Target, an SRPBCC family protein from Halobacteria: MLIDDALPTFDVTQIRHVVVDAPPDATYRAVMDIDFMQMGAAVRVLNELRALPERIRTLARGERWDGMPAAVTLGDLFESTGYVVLGERESDEFVFGAVGKFWKPDIEWVDIAPDGFTTFDRPGYAKLAIGFSVRPYGTDRTLLSYEARTATTDPGARRRFRRYWTLIGPFAGYLMQQALGHIKAEAEEYRIPVR

Starting design, an 85-residue minibinder: SEEEEVYAMLYAILAMIESYKKLEEEDDDEDDEEDEEDLREMLIQFLRPFLDWLEEYLEENPDIDEELKAAIQAVMEIIRDFISQ

In silico complex, binder last:
Amino acid sequence: MLIDDALPTFDVTQIRHVVVDAPPDATYRAVMDIDFMQMGAAVRVLNELRALPERIRTLARGERWDGMPAAVTLGDLFESTGYVVLGERESDEFVFGAVGKFWKPDIEWVDIAPDGFTTFDRPGYAKLAIGFSVRPYGTDRTLLSYEARTATTDPGARRRFRRYWTLIGPFAGYLMQQALGHIKAEAEEYRIPVR
Amino acid sequence: SEEEEVYAMLYAILAMIESYKKLEEEDDDEDDEEDEEDLREMLIQFLRPFLDWLEEYLEENPDIDEELKAAIQAVMEIIRDFISQ
């Protein structure tokens, strides 16, 4: 799996699965077309967990802003954060990740190139790899899987991340379960390629 | 349902605040004041937009179940108290 290549060793992981009543191709497209604004309350929290553009963060800090985006996609995420694509196999796997001090109020991102992610080892950081995979599951069904792995680059970073993750980790797991449910619903409603 | 999502988020918020209080009570040689302040401020920044979302939810959904409404209002007050400390 591509996530094994990106981050083979890690301190923590979250894994979620859902069976989708749609073929792998349709399910993969639903993953790639995910719209974080369609997830309700989870969107605001995900924004504070550093997934959304700064304009949405301004709203999340209690400022009212009339131009709230109608959609926030994976592409928007990569343009506005330190996340980078780490690997993709169409209709199979998609992996992205980031390096930073996620426990800080203002995340301290490392501007990392994709080919430098696996070997990055500067002390004081966490490395996050997130993967989606689709697998055939009987006839015209898919096993959709999400995995998030976090490694840290030294004992101090591990302690800081663990305290942070004690607070945020359960909520992040809930958000990902909601995201999988949304992807499932989208894939099952379409069944027709949207390219 | 949407109401189930709101309940789940309320429980998650309460759990986060309780977990933070437990971490604050721990006396660990590796915990310094800067790390403690960073964690608290991170949690405040996380809770503030959630508070705003709950306020908006009440305004947009005047006909929700009275039990849910009361739960939302109680959690909002807990968040406000936490932020003001």

The site on the target has a hydrophobic middle, including Val45, Leu49, Leu167, Ile168 and Phe171. Around it lie Tyr174, a loop bearing Lys104 and Pro105, and charged residues such as Glu48, Arg160 and Arg163. The starting design, our first baseline, lays its first two helices across this surface. Every structure and outcome here is computed, and none comes from an experiment. All substitutions are in the binder.

How do p.Gln45Tyr and p.Phe50Val affect the thermodynamic favourability of binding?

Result: It is predicted to drop sharply, so the baseline stays. Tyr45 rests against target Pro105 as glutamine does, and Val50 still meets target Val45. Binder Glu30 no longer lies against target Arg159. The smaller valine may cover less hydrophobic surface, but the contacts do not explain so large a loss.

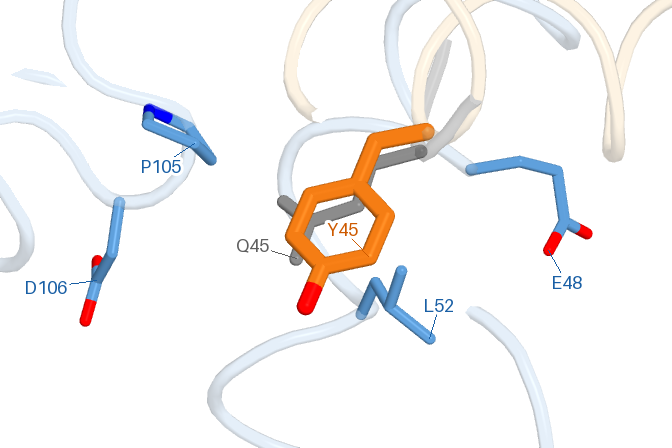
The p.Gln45Tyr substitution near target Glu48, Leu52, Pro105 and Asp106, with the old side chain gray, the new one orange and target residues blue. Dashes in these pictures mark polar contacts in a single prediction; a bond that most other predictions lack is treated as absent in the text.

Do p.Met9Leu and p.Ala12Met compromise recognition of the target?

Result: No, predicted recognition improves, and this mutant becomes the baseline. Leu9 gives up methionine's contact with target Ala41 and only grazes Phe171. Ala12 hardly reaches the target, whereas Met12 lies against its Phe171 and Tyr174. A larger nonpolar side chain beside these rings plausibly helps, although neither substitution is tested alone.

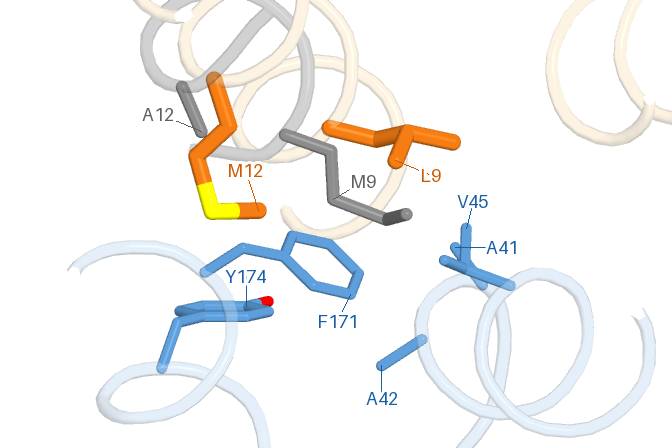
The p.Met9Leu and p.Ala12Met substitutions near target Ala41, Phe171 and Tyr174.

Would a mutant with p.Glu5Val and p.Met42Trp bind better or worse than the baseline?

Result: Worse, by prediction, so it is set aside. Position 5 is marginal before and after. Trp42 keeps methionine's contacts with target Tyr164 and Ile168, trading Lys104 for Pro105 and Leu167, while binder Phe50 loses target Phe171. The bulky indole may disturb the fit further along the second helix.

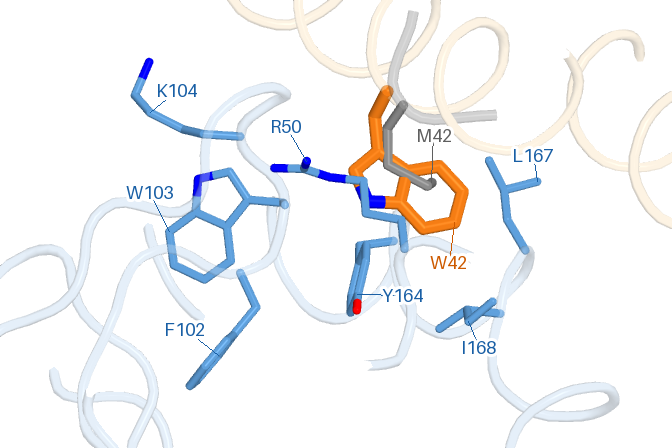
The p.Met42Trp substitution among target Lys104, Tyr164, Leu167 and Ile168.

Claim: a mutant with p.Glu5Ile and p.Glu30Thr binds better than the baseline. Agree or disagree?

Result: Disagree; predicted binding is about equal, and the baseline stands. Like glutamate, Ile5 only brushes target Tyr174 and Gln178, and position 30 stays at the fringe of target Arg159. These peripheral charges appear to contribute little.

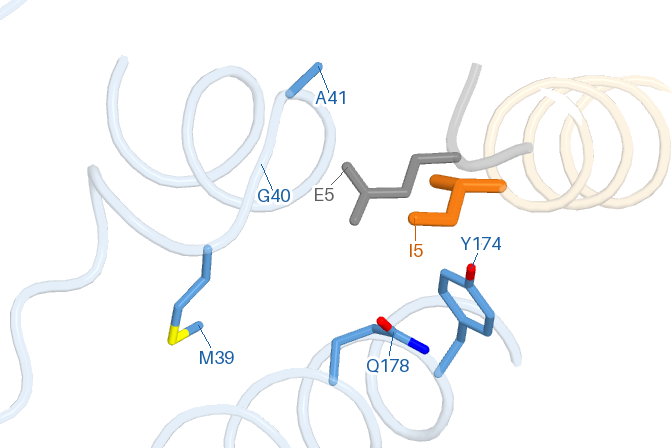
The p.Glu5Ile substitution near target Ala41, Tyr174 and Gln178.

Is binding impaired by p.Tyr20Ala and p.Glu36Gln?

Result: Yes, it is predicted to be impaired, and neither is kept. Ala20 still touches target Leu167, with far less side chain than tyrosine. Glu36 forms a salt bridge to target Arg163, which neutral Gln36 reduces to a hydrogen bond, and binder Asp27 loses its bridge to the same arginine. Weaker charge pairing, the missing ring or both could be responsible.

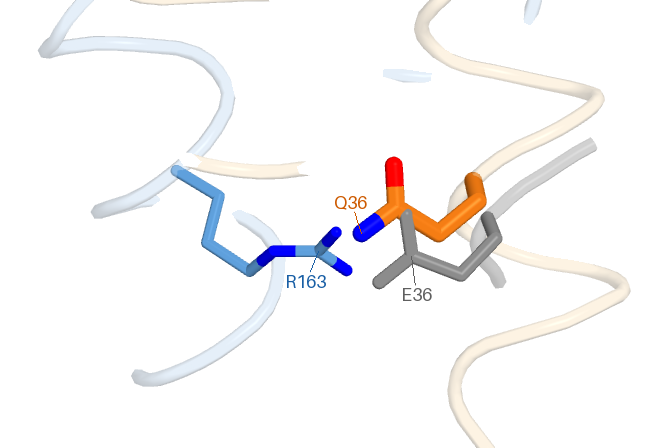
The p.Glu36Gln substitution beside target Arg163.

Do p.Met12Val and p.Phe46Glu make the association with the target less stable?

Result: Yes, the modelled association is much less stable, so the baseline is unchanged. Val12 retains methionine's contacts with target Phe171 and Tyr174. Phe46 nestles among target Leu49, Ile168 and Phe171; Glu46 loses Leu49 and brings a negative charge close to target Glu48, and the binder shifts its pose. A carboxylate on a hydrophobic patch, next to a like charge, is the probable cause.

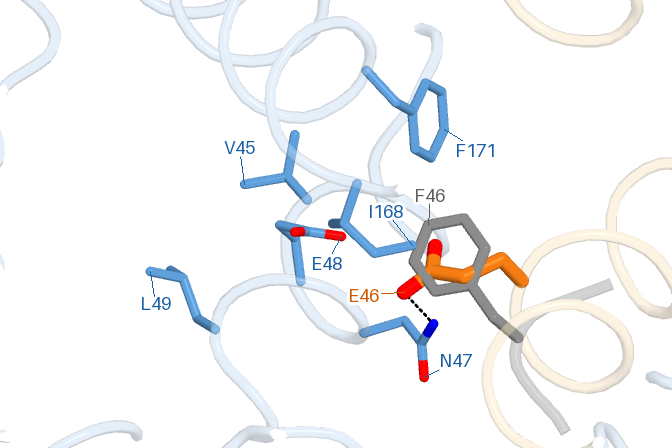
The p.Phe46Glu substitution among target Glu48, Leu49, Ile168 and Phe171.

What do p.Glu36Gln and p.Leu39Val do to the favourability of binding?

Result: It falls steeply in the prediction, and the mutant is dropped. Gln36 loses the salt bridge to target Arg163 and scarcely reaches it. Leu39 sits against target Arg163 and Leu167, but the shorter valine only skims them. Loosening neighbouring contacts together probably weakens this end of the interface.

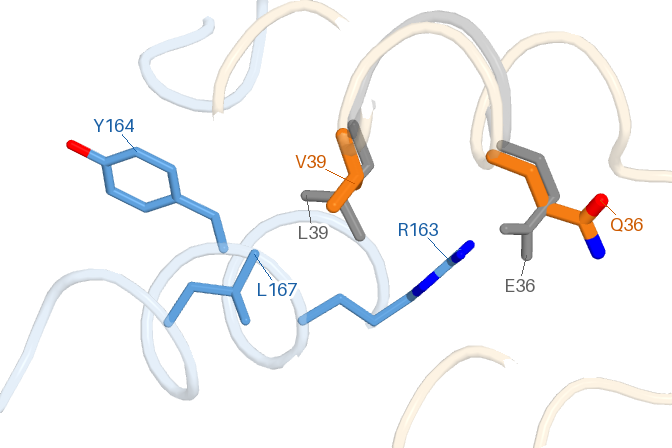
The p.Leu39Val and p.Glu36Gln substitutions near target Arg163, Tyr164 and Leu167.

Is recognition compromised by p.Phe46Tyr and p.Phe50Val?

Result: Yes, predicted recognition suffers, and the baseline holds. Tyr46 keeps target Ile168 but exchanges Leu49 and Phe171 for the target's Leu46 and Arg50. Val50 loses phenylalanine's hold on target Val45 and Phe171. Neither position now covers Phe171, perhaps because the hydroxyl needs different surroundings and valine lacks the reach.

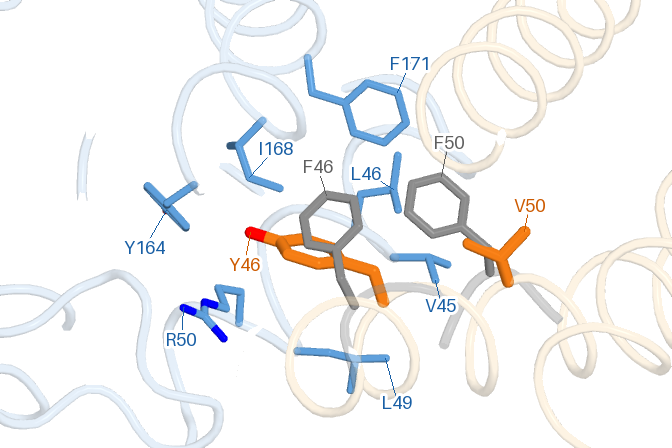
The p.Phe46Tyr and p.Phe50Val substitutions near target Val45, Leu49, Ile168 and Phe171.

Would a mutant with p.Met12Val and p.Met42Ile bind better or worse than the baseline?

Result: Better, by prediction, and it becomes the baseline. Val12 adds target Pro170 to Phe171 and Tyr174. Ile42 gives up target Ile168 but keeps Lys104 and Tyr164 and gains Trp103, Pro105 and Leu167. Binder Ala15 and Met16 also reach target Pro170, and binder Ser19 hydrogen-bonds to the backbone of target Thr166, while binder Tyr20 and Leu23 leave target Leu167. The compact, branched side chains may let the helices seat more snugly, though the credit cannot be divided.

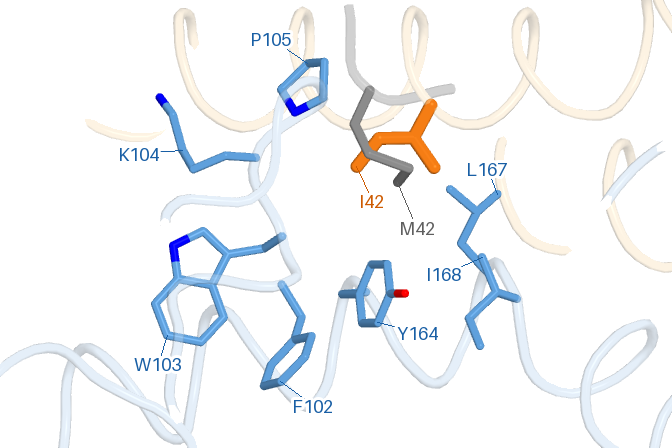
The p.Met42Ile substitution among target Trp103, Lys104, Pro105, Tyr164 and Leu167.

Claim: a mutant with p.Met16Gln and p.Gln45Arg binds better than the baseline. Agree or disagree?

Result: Disagree; it is predicted to bind worse and is discarded. Met16 lies across target Ile168, Pro170 and Phe171. Gln16 loses Ile168 and hydrogen-bonds to the backbone of target Leu167, while binder Ser19 loses its bond to target Thr166. Arg45 keeps glutamine's hydrogen bond to the target Pro105 backbone and swaps contact with Leu52 for a salt bridge to Asp106. The new polar links apparently fail to repay what is lost.

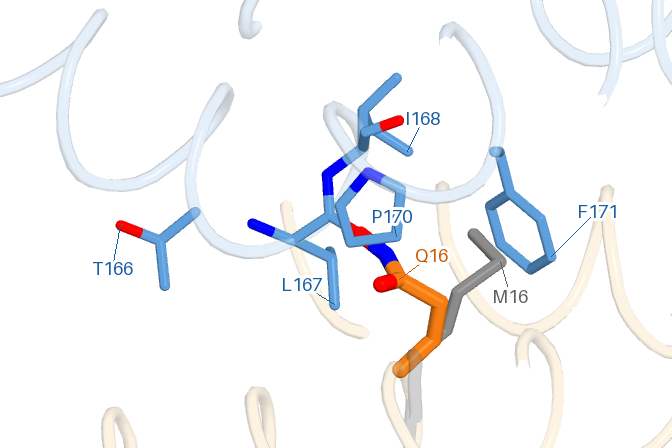
The p.Met16Gln substitution near target Leu167, Ile168, Pro170 and Phe171.

Do p.Phe46Gln and p.Pro49Ala impair binding?

Result: No, predicted binding is roughly preserved, and the baseline remains. Gln46 keeps target Phe171 but loses Val45, Leu49 and Ile168. Ala49 gives up proline's contacts with target Arg44, Val45 and Glu48. The tolerance is hard to explain from these losses. Binder Ile42 picking up target Ile168 may compensate, as may alanine's greater preference for a helix.

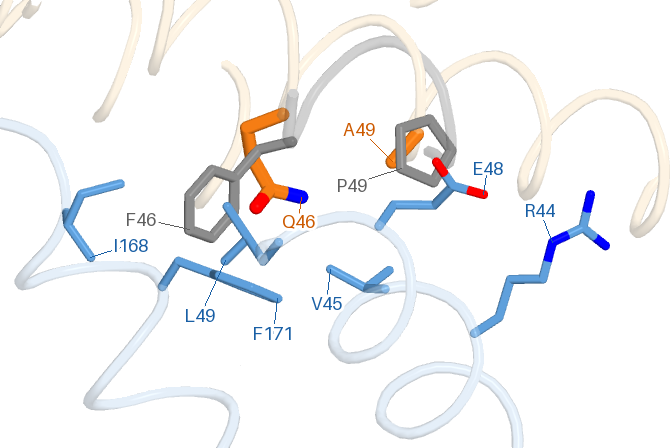
The p.Phe46Gln and p.Pro49Ala substitutions near target Arg44, Val45, Glu48 and Phe171.

Do p.Leu39Trp and p.Ile42Met make the association less stable?

Result: Yes, it is predicted to be far less stable, and neither is adopted. Trp39 adds target Trp103 and Arg160 to leucine's Arg163, Tyr164 and Leu167. Met42 regains target Ile168 but lets go of the loop from Trp103 to Pro105. Binder Met16 also loses target Ile168 and Pro170, and binder Glu34 its bridge to target Lys104. Tryptophan may crowd its neighbours out of place, although its effect is not separated from the return to methionine.

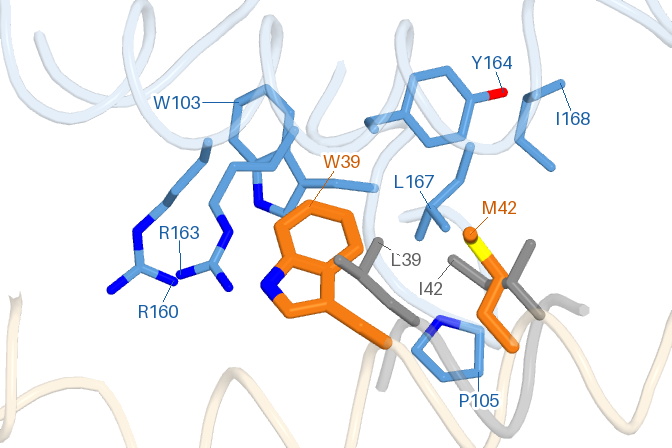
The p.Ile42Met and p.Leu39Trp substitutions near target Trp103, Pro105, Arg163, Tyr164 and Leu167.

How is the favourability of binding affected by p.Ala8Gln and p.Gln45Arg?

Result: It is essentially unaffected in the prediction, so the baseline stays. Gln8 meets target Tyr174 just as alanine does. Arg45 keeps the bond to target Pro105, bridges to Asp106, and touches Glu48 and Leu49 in place of Leu52. The bridge brings no evident gain, possibly because water competes for charges at the interface's edge.

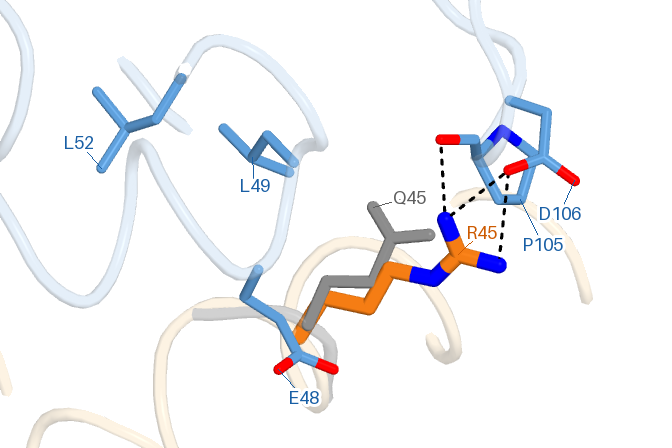
The p.Gln45Arg substitution near target Glu48, Leu49, Pro105 and Asp106.

Do p.Gln45Arg and p.Phe50Tyr compromise recognition?

Result: Yes, recognition is predicted to weaken, and the mutant is not kept. Arg45 again gains target Asp106 and loses Leu52. Tyr50 contacts target Val45 and Phe171 as phenylalanine does, but binder Met16 and Ile42 lose target Ile168 and Leu167, respectively. Since Arg45 is tolerated alongside Gln8, suspicion falls on the added hydroxyl in a nonpolar setting.

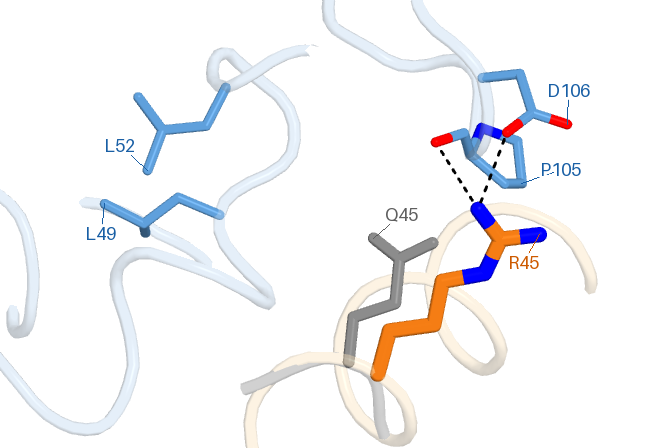
The p.Gln45Arg substitution near target Leu52, Pro105 and Asp106.

Would a mutant with p.Met16Gln and p.Trp53Phe bind better or worse than the baseline?

Result: Worse, by prediction, leaving the baseline in place. Gln16 makes only glancing contact with the target's Leu167, Ile168 and Phe171, and none with Pro170. Phe53 keeps tryptophan's contact with target Ala41 and adds Val45. The clearer loss is at position 16, where an amide seems a poor replacement for methionine's nonpolar chain.

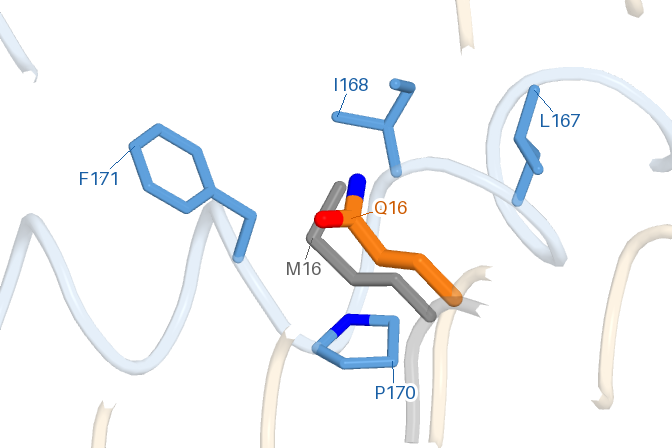
The p.Met16Gln substitution beside target Leu167, Ile168, Pro170 and Phe171.

Claim: a mutant with p.Glu5Gln and p.Phe46Gln binds better than the baseline. Agree or disagree?

Result: Disagree; predicted binding is worse, and the baseline stands. Position 5 still hardly meets the target. Gln46 leaves the hydrophobic patch altogether and hydrogen-bonds to the backbone of target Glu48, while binder Met16 loses target Ile168 and Pro170. Glutamine is tolerated here when paired with Ala49, so its cost seems to depend on its surroundings.

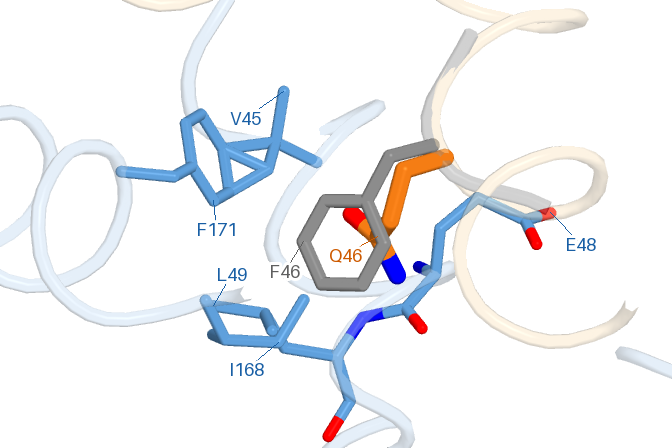
The p.Phe46Gln substitution near target Val45, Glu48, Leu49, Ile168 and Phe171.

Is binding impaired by p.Glu5Gln and p.Met16Gln?

Result: Yes, modelled binding is impaired, and neither is carried forward. Gln5 stays at the margin, near target Tyr174 and Gln178. Gln16 keeps target Phe171 but loses Ile168 and Pro170. Every mutant with Gln16 fares worse, whatever accompanies it, which suggests that this position needs a hydrophobic side chain.

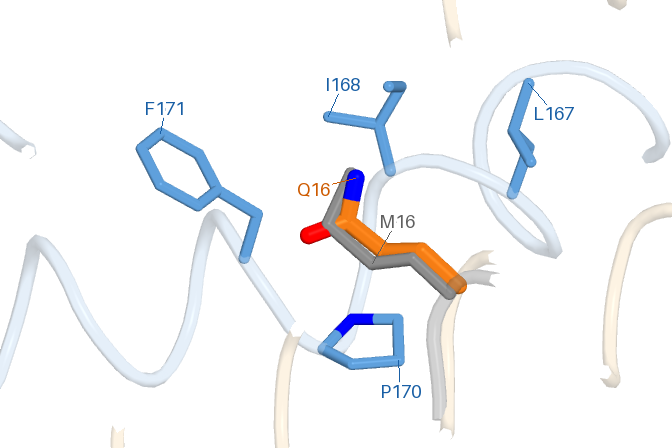
The p.Met16Gln substitution facing target Ile168, Pro170 and Phe171.

The best design overall carries p.Met9Leu, p.Ala12Val and p.Met42Ile, and is predicted to bind better than the starting design, with a confidently modelled interface.

Final sequence: SEEEEVYALLYVILAMIESYKKLEEEDDDEDDEEDEEDLREILIQFLRPFLDWLEEYLEENPDIDEELKAAIQAVMEIIRDFISQ

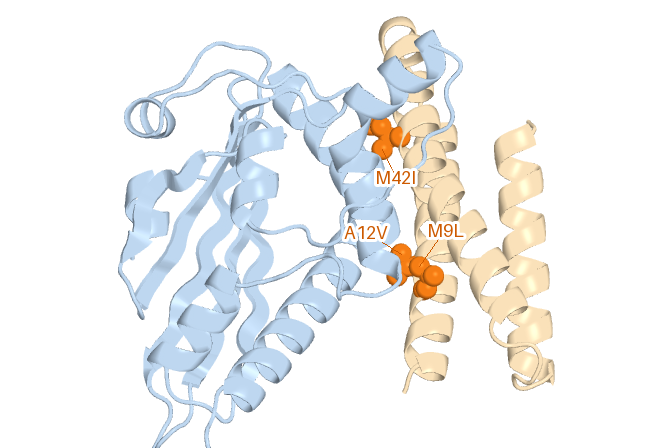
The final complex, with the target pale blue, the binder pale orange and the side chains that differ from the start as orange spheres.

For this target, the predictions favor nonpolar side chains of well-matched size, though the paired substitutions make each position's role an inference. On the binder's first helix, they favor Val12 and Met16 over target Pro170 and Phe171, with binder Ser19 bonding to the backbone of target Thr166. On the second, they favor Leu39 against target Arg163 and Leu167, Ile42 between the target's Lys104 loop and Tyr164, and phenylalanines at 46 and 50 covering target Val45 and Phe171. Acidic binder residues around the rim complement target Arg44, Lys104 and Arg160.

The predictions argue against tryptophan at binder position 39 or 42, valine at 39 or 50, glutamine at 16 or 36, tyrosine at 46 or 50, and especially a negative charge at 46. Glutamine at 46 is tolerated only in some contexts. Changes at position 5 and a salt bridge from position 45 show no predicted benefit.